An antibody Fv against a CP4-like integrase

This site asks a binder to cover apolar side chains and pair with exposed backbone on a surface studded with lysine and arginine. The target is a CP4-like integrase from Enterobacteriaceae, possibly a single domain of it, and the binder is an antibody Fv. All structures and effects described here are computed, and none has been measured.

Target sequence: MKLNARQVDTAKPREKAYQLADGAGLYLEVVPSGSRYWRMKYRFNGKEKRMAFGVYPAVSLAQARALRNKAKKKLAEGIDPSFAKK

Starting Fv: VH: EVKLQESGGGLVQPGGSMKLSCVASGFTFTDSWMSWVRQSPEKGLEWVAEIRNFFLDYATHYAESVKGKFIISRDDSKSRLYLQMNSLRAEDTGIYYCVLRDFEKYDFYYWGQGTSVTVSS VL: DIQLTQSPAFMAASPGEKVTITCSVSSSISTGSLHWYQQKSETSPKPWIYGASYLASGVPVRFSGSGSGTSYSLTISSMEAEDAATYYCQQLGSTPYTFGGGTKLEIK

Predicted structure:
């Protein structure tokens, strides 16, 4: 269920993109090229949405978890975390 | 289609200042990480600075050669990237590219057309 | 800092020849972080090969990329005149992001 740093670092590409979940909407998407993207699934105004936090290893597992918490805080405030500003 | 268009280059004297601009379209600018890369015959391609998105608090990173001299910034409401260049020296001469790091499908740079900066007396 | 060393710095090839350009990386990186760009005279670099081995959109299939860890290469199976350009490798895994010095490839 929760990832560890070794799982993230050693995730290998497959023929199709796949996802490794860390829970609470956060997941690592591994694409065929070998790129590993941090993404979060969430709901806002009745719609399921997703957002990108960045790419591993520029964004670490610990940083991705902190971003998930930041996104969930904005959602609790009624703000869509996908928008940069007003 | 991703489009990046730089402007603001030109001739400037040593010690001078210049601000480059890049207007962006064809992608979700607010989610993107943006950078400047410069190119000169002497040093080839050189990454200059990066600014991350709003969600990452617009975190910035700079090449050591420009730290304290250059300031990268962005205006998400206008889909614009900027580079304020101060205390310019001859070695800052080159073509400056606005680059995009997209996380949808590919993790590489998409490049603008470049703007030429010449630092000369 | 991660240094990328390209070899050769310059080469010329006849039409139909196989061309191999190498990129040595000073410490091991993920293949997903290694990219190649093509630059022709008076133009900006274009994405060419990403994640060490995947062709960017529109790149002819005579191009291929390979490698892992500290050793990567770009290969043209049969040189064509339009392939004359400068090729750069890049690591995009950790700051400062770095490029190779380039390989200028000319047609004989």
């Amino acid at each position: 269920m929760k990832l560890n740093a070794r799982q993230v670092d050693t995730a290998k590409p497959r023929e199709k993109a796949y996802q490794l979940a860390d829970g609470a909407g956060l997941y690592l998407e591994v694409v065929p090229s070998g790129s590993r993207y941090w993404r979060m699934k969430y709901r806002f105004n009745g719609k399921e949405k997703r957002m990108a936090f960045g790419v591993y290893p520029a964004v670490s597992l610990a940083q991705a978890r902190a971003l998930r918490n930041k996104a969930k805080k904005k959602l609790a405030e009624g703000i869509d975390p996908s928008f940069a500003k007003k | 289609e991703v489009k990046l268009q730089e402007s603001g280059g030109g001739l400037v004297q040593p010690g001078g200042s210049m601000k480059l601009s890049c207007v962006a379209s064809g992608f979700t600018f607010t989610d993107s990480w943006m950078s400047w890369v410069r190119q000169s015959p002497e040093k080839g391609l050189e990454w200059v600075a990066e600014i991350r998105n709003f969600f990452l608090d617009y975190a910035t990173h700079y090449a050591e050669s420009v730290k304290g001299k250059f300031i990268i910034s962005r205006d998400d409401s206008k889909s614009r990237l900027y580079l304020q260049m101060n205390s310019l020296r001859a070695e800052d001469t080159g073509i400056y590219y606005c680059v995009l790091r997209d996380f949808e499908k590919y993790d590489f740079y998409y490049w603008g057309q470049g703007t030429s900066v010449t630092v000369s007396s | 800092d991660i240094q990328l060393t390209q070899s050769p710095a310059f080469m010329a090839a006849s039409p139909g020849e196989k061309v191999t350009i190498t990129c040595s990386v000073s410490s091991s990186i993920s293949t997903g972080s290694l990219h190649w760009y093509q630059q022709k005279s008076e133009t900006s670099p274009k994405p060419w090969i990403y994640g060490a081995s995947y062709l960017a959109s529109g790149v002819p299939v005579r191009f291929s990329g390979s490698g892992s860890g500290t050793s990567y290469s770009l290969t043209i199976s049969s040189m064509e005149a339009e392939d004359a350009a400068t090729y750069y490798c890049q690591q995009l895994g950790s700051t400062p992001y770095t490029f190779g010095g380039g390989t200028k490839l000319e047609i004989k």

Binder residues carry HC or LC, for heavy or light chain, and are numbered sequentially along each chain. Residues without a prefix belong to the target. At the outset, CDR-H2 meets a target helix around Leu67 and Lys70, HC Trp33 covers Gly54, Val55, Ala58 and Val59, CDR-H3 lies by the strand bearing Tyr37 and Arg39, and the light chain faces the Pro32–Ser33 loop. Each variant is compared with the parent sequence, meaning the best design so far.

1. With HC Phe55Val + HC Asp57Asn, the binder's hold on the target is predicted to loosen. In the parent, this CDR-H2 phenylalanine lies against Met51, Phe53, Leu67, Lys70 and Ala71, while HC Asp57 forms a salt bridge with Lys70. The variant cannot be placed reliably. Valine offers less apolar surface and asparagine has no charge, so either could be responsible.

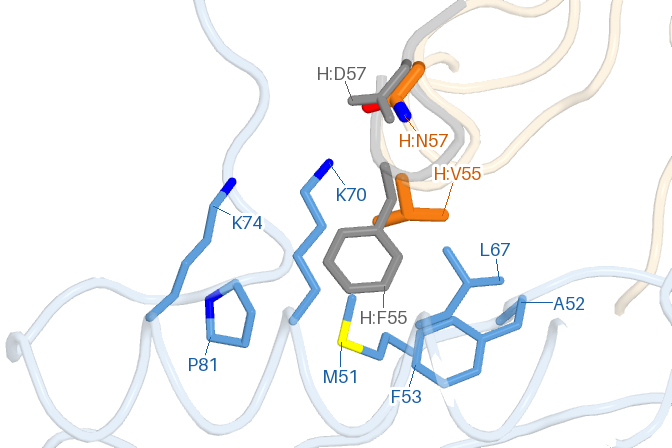
HC Phe55Val + HC Asp57Asn near Met51, Phe53, Leu67 and Lys70, with old side chains gray, new ones orange and target residues blue. In every panel, a dashed line is a polar contact in that particular model; the discussion ignores those that don't recur across predictions.

2. LC Ser30Phe + LC Gly32Ser likely favors complex formation. Both CDR-L1 positions previously only grazed the target. Now the phenylalanine rests against Arg36 and the serine against Gly34. An aromatic face suits arginine's flat guanidinium group, and glycine leaves room for a small neighbor, though the two contributions cannot be separated. This becomes the parent sequence.

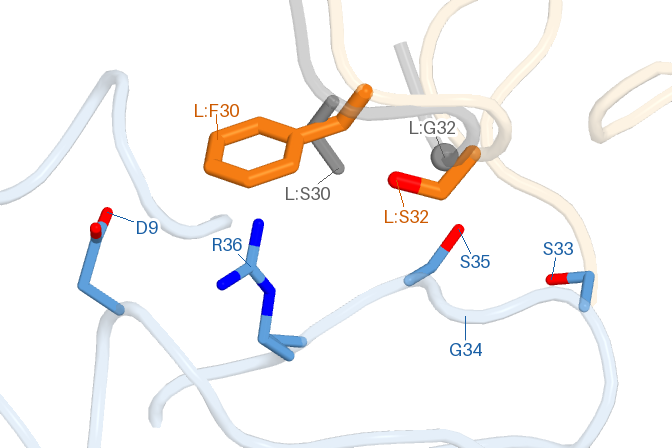
LC Ser30Phe + LC Gly32Ser beside Gly34 and Arg36.

3. Within CDR-H2, HC Asn53Asp + HC Leu56Tyr sharply decreases predicted affinity. The parent's asparagine just reaches Ala52, and its leucine meets Leu67. No dependable complex emerges for the variant. A charge beside an apolar patch could be costly, as could a bulkier ring against the helix.

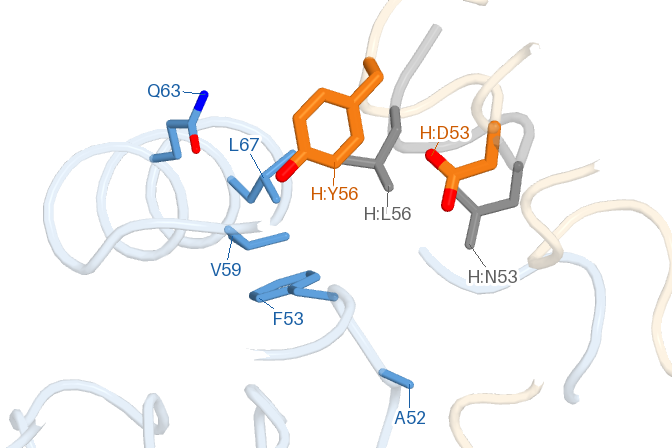
HC Asn53Asp + HC Leu56Tyr near Ala52, Phe53 and Leu67.

4. The LC Phe30Leu + LC Tyr54Asn variant should bind less tightly than the parent. Leucine only brushes Arg36 and Pro57. In CDR-L2, asparagine keeps the contact with Ser33 but loses both the tyrosine's packing against Pro32 and its hydrogen bond to that residue's backbone. Both changes remove a broad ring surface, which plausibly explains the decline.

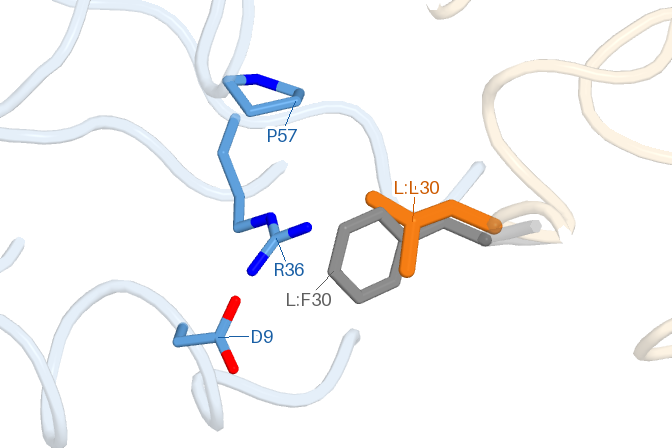
LC Phe30Leu with Asp9, Arg36 and Pro57.

5. With HC Arg101Tyr + LC Phe30Arg, the modelled hold loosens greatly. The variant's placement is uncertain. Exchanging the ring beside Arg36 for another arginine invites repulsion. HC Arg101, in CDR-H3, makes only glancing contact with Val55, so any role it has may lie in shaping the loop.

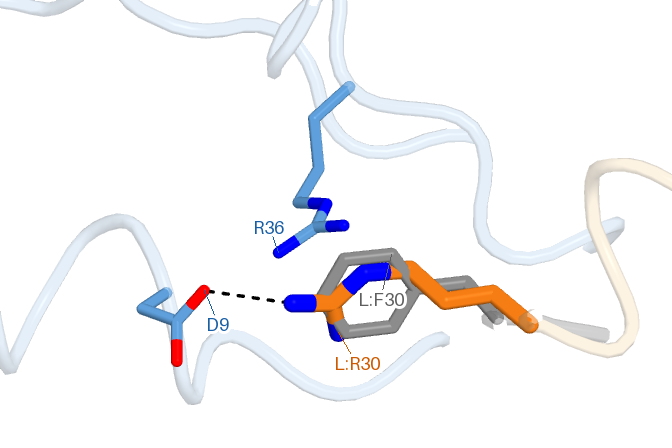
LC Phe30Arg beside Asp9 and Arg36.

6. HC Phe54His + HC Asp107Ser likely disfavors complex formation strongly. In the parent, the CDR-H2 phenylalanine touches Ala84, and the CDR-H3 aspartate lies against Tyr37 and shares a backbone hydrogen bond with it. Serine could in principle keep such a bond, but the variant has no trustworthy binding geometry, and the cause remains open.

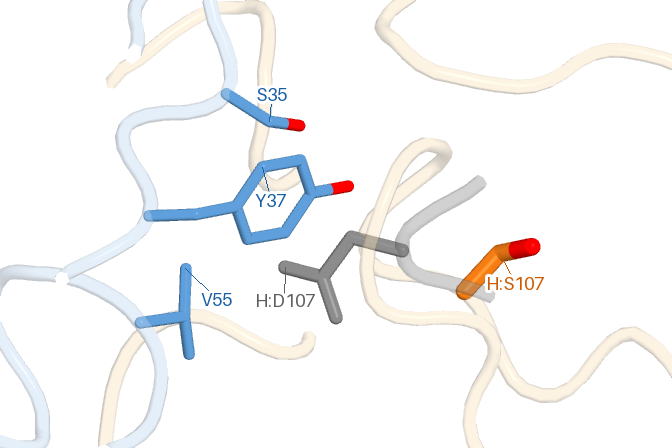
HC Asp107Ser near Ser35, Tyr37 and Val55, with the variant laid onto the parent's pose.

7. The combination HC Arg52Gly + HC Phe54Tyr + LC Ser32Arg greatly decreases predicted affinity. The original residues respectively skim Ala58 and Val59, contact Ala84, and sit against Gly34. The variant finds no convincing position. Glycine may make CDR-H2 too flexible, or arginine may be too large for the space beside Gly34.

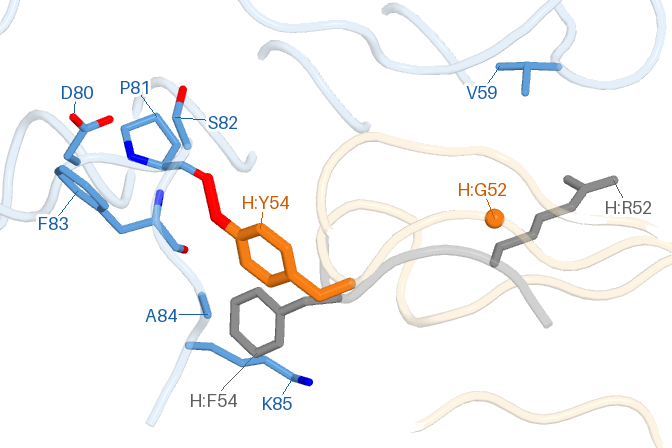
HC Arg52Gly + HC Phe54Tyr with Val59 and the Pro81–Ala84 segment.

8. The HC Arg101Leu + HC Asp107Tyr variant should bind far less tightly than the parent. Its contacts cannot be read with confidence. Both mutations replace charged CDR-H3 residues, one at the edge of Val55 and one against Tyr37, with more hydrophobic side chains. Those charges may help organize the loop, although the contacts do not establish this.

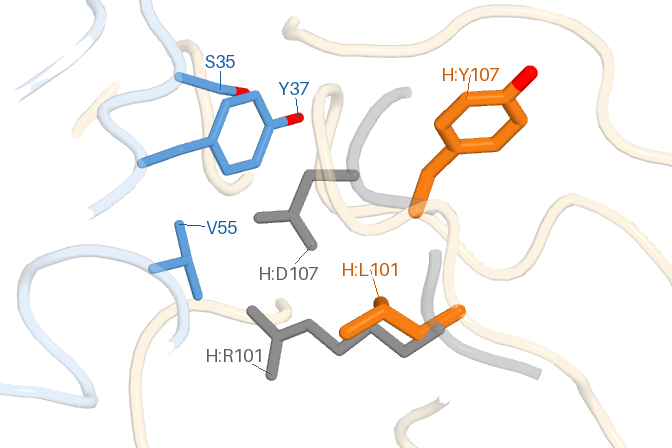
HC Arg101Leu + HC Asp107Tyr near Tyr37 and Val55, superposed on the parent's pose.

9. With HC Phe55Asn + LC Tyr50Phe + LC Gly93Ser, the hold is expected to loosen. Asparagine makes a hydrogen bond to the Ala52 backbone but gives up the ring's extensive packing and the backbone bond with Lys70. Framework residue LC 50 loses Ser33, while LC 93 in CDR-L3 stays marginal to Pro57. New contacts from HC Tyr106 to Ser33 and LC Phe30 to Asp9 apparently do not compensate. The vacated apolar patch is the likeliest cost.

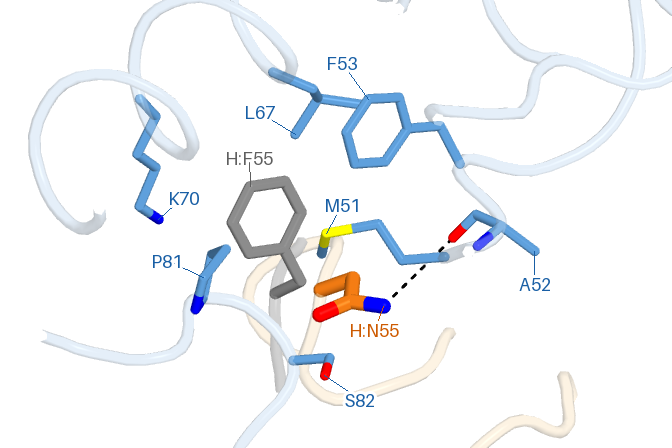
HC Phe55Asn with Met51, Ala52, Phe53, Leu67 and Lys70.

10. HC Arg52Trp + HC Glu104Gln likely favors complex formation. Tryptophan settles onto Ala58 and Val59, which arginine scarcely reached, and its indole suits these small apolar side chains. In CDR-H3, glutamine trades the salt bridge with Arg50 for a backbone hydrogen bond with Arg39. HC Phe54 also gains Ser82 and Phe83, while HC Phe103 loses Val55. Neither mutation can be credited alone, and both pass into the new parent sequence.

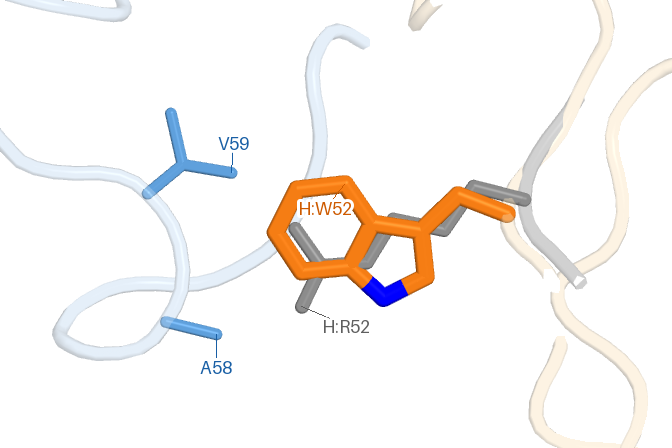
HC Arg52Trp beside Ala58 and Val59.

11. Within CDR-H3, HC Phe103Leu + HC Phe108Gln leaves predicted affinity about the same. Leucine contacts Val55 where phenylalanine lay against Tyr37 and Gly54, so one apolar contact seems to stand in for another. HC 108 has no persistent contact with the target in either form. The parent is retained.

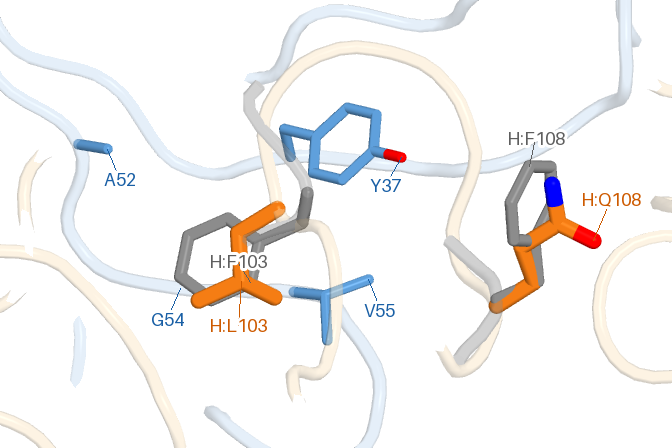
HC Phe103Leu + HC Phe108Gln, shown with Tyr37, Gly54 and Val55.

12. The HC Phe54Tyr + HC Tyr106Arg variant should bind about as well as the parent. The new tyrosine replaces packing against Ser82, Phe83 and Ala84 with hydrogen bonds to the backbone of Pro81, Ser82 and Phe83, apparently an even exchange. HC 106 in CDR-H3 remains peripheral to Tyr37. The parent stays, and this tolerance suggests that HC Phe54Tyr was not the main problem in variant 7.

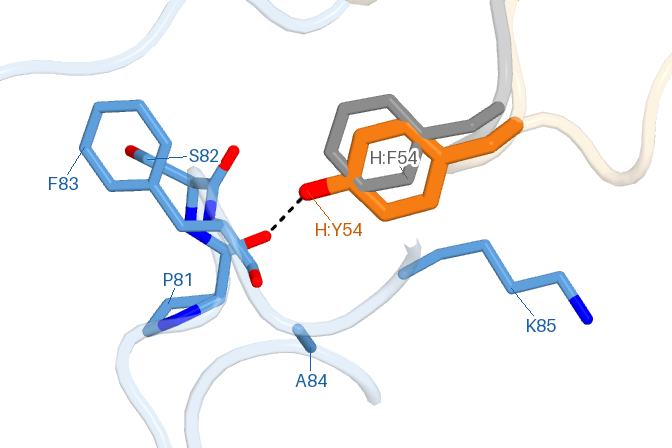
HC Phe54Tyr alongside Pro81, Ser82, Phe83 and Ala84.

13. With HC Leu56Gly + LC Tyr54Leu, the computed hold loosens greatly. Glycine all but abandons Leu67, and neighboring HC Phe55 loses Leu67 and its backbone bond with Lys70. It picks up Ser82 from HC Phe54, while HC Phe103 regains Val55. The light-chain leucine keeps Ser33 but loses the packing and hydrogen bond at Pro32. The pattern suggests that HC Leu56 helps seat CDR-H2, although both chains give up contacts.

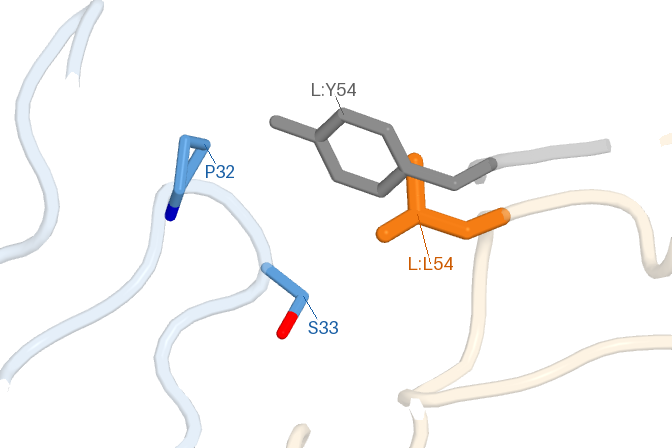
LC Tyr54Leu beside Pro32 and Ser33.

14. HC Phe55Tyr + LC Ser32Thr + LC Gly51Gln likely disfavors complex formation strongly. No reliable arrangement is obtained. Each mutation adds bulk: a hydroxyl in the patch around Met51, Phe53 and Leu67, a methyl beside Gly34, and a whole CDR-L2 side chain where glycine skirted Ser33. Crowding is plausible at any of them.

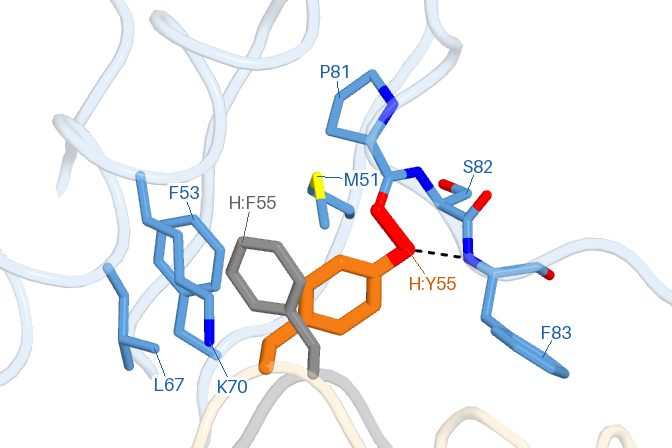
HC Phe55Tyr among Met51, Phe53, Leu67, Lys70 and Pro81.

15. The combination HC Phe54Pro + HC Phe103Leu + LC Tyr54Phe increases predicted affinity. Proline relinquishes the contacts with Ser82, Phe83 and Ala84, but may stiffen CDR-H2, where HC Leu56 now also reaches Phe53. HC Leu103 leaves Gly54, contacts both Tyr37 and Val55, and makes a backbone hydrogen bond with Arg39. LC Phe54 still covers Pro32 and Ser33 without the hydrogen bond, suggesting that the ring matters more than the hydroxyl. HC Phe103Leu brought no gain in the context of variant 11, and no single mutation can be credited here. All three enter the parent sequence.

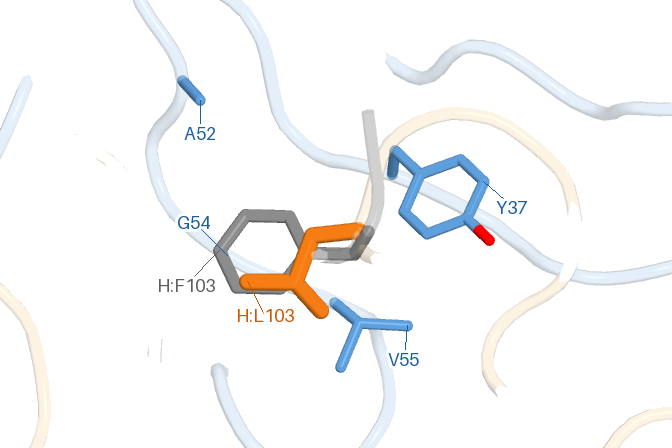
HC Phe103Leu with Tyr37, Gly54 and Val55.

16. The HC Asp57Ser + LC Ser32Thr + LC Tyr97Glu variant should bind far less tightly than the parent. Its position on the target is unresolved. Serine cannot preserve the salt bridge with Lys70, threonine adds a branch beside Gly34, and glutamate puts a charge where the CDR-L3 tyrosine grazed Ala58. Any of these could contribute.

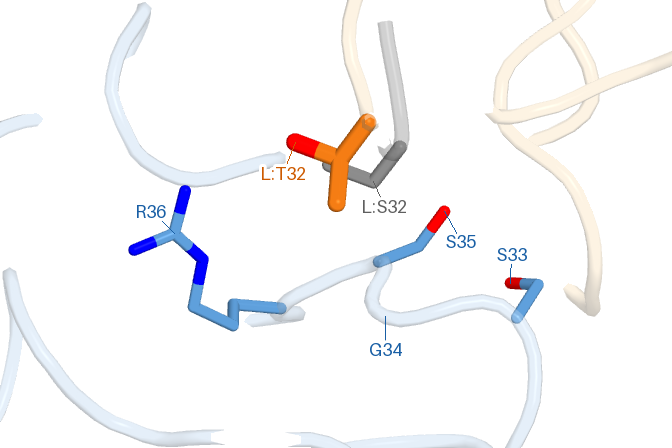
LC Ser32Thr beside Ser33, Gly34, Ser35 and Arg36.

17. With HC Arg101Asn + HC Lys105His, the hold is predicted to loosen greatly. In the parent, the arginine is marginal to Val55 and the lysine shares a backbone hydrogen bond with Tyr37. The variant yields no dependable complex. Every replacement of HC Arg101 accompanies a large decline, hinting at a structural role in CDR-H3, but none is tested alone.

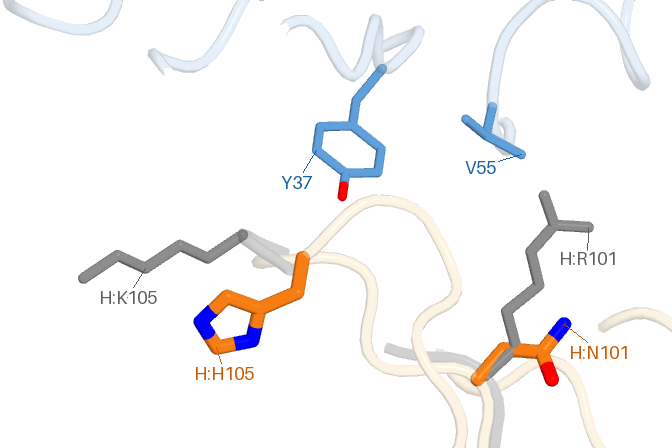
HC Arg101Asn + HC Lys105His near Tyr37 and Val55, overlaid on the parent's pose.

The best design is variant 15, which has a confidently modelled interface and is predicted to bind far better than the start. It carries HC Arg52Trp + HC Phe54Pro + HC Phe103Leu + HC Glu104Gln + LC Ser30Phe + LC Gly32Ser + LC Tyr54Phe.

Final Fv: VH: EVKLQESGGGLVQPGGSMKLSCVASGFTFTDSWMSWVRQSPEKGLEWVAEIWNPFLDYATHYAESVKGKFIISRDDSKSRLYLQMNSLRAEDTGIYYCVLRDLQKYDFYYWGQGTSVTVSS VL: DIQLTQSPAFMAASPGEKVTITCSVSSSIFTSSLHWYQQKSETSPKPWIYGASFLASGVPVRFSGSGSGTSYSLTISSMEAEDAATYYCQQLGSTPYTFGGGTKLEIK

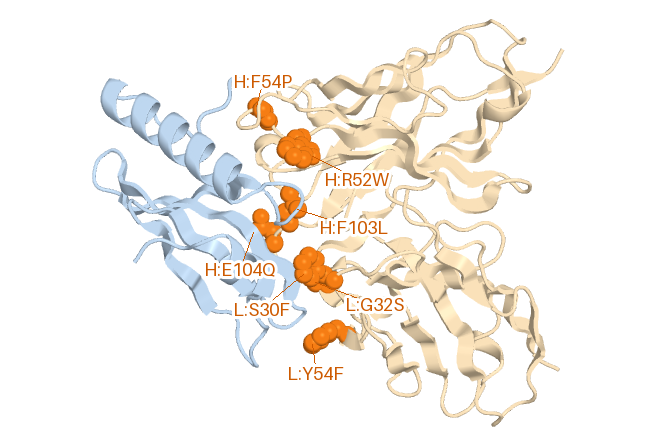
The final complex, with the target pale blue, the binder pale orange and side chains that differ from the start as orange spheres.

Against this target, the predictions favor an apolar center on CDR-H2. Phenylalanine at HC 55 and leucine at HC 56 cover the patch around Met51, Phe53 and Leu67, with aspartate at HC 57 pairing with Lys70. Tryptophans at HC 33 and HC 52 cover Ala58 and Val59. CDR-H3 needs an apolar residue at HC 103 and a shape that permits backbone hydrogen bonds with Tyr37 and Arg39, whereas contacts from HC 54 and the salt bridge with Arg50 appear dispensable. On the light chain, the favored residues are aromatic rings at LC 30, against Arg36, and LC 54, against Pro32, with a small serine at LC 32.

The predictions argue against shrinking or adding polarity to HC 55, resizing HC 56, removing the charge at HC 57, enlarging LC 32 beyond serine, dropping either light-chain ring, or replacing HC Arg101 or HC Asp107. Because mutations always come in groups, these preferences are firmer for the combinations tested than for any one residue.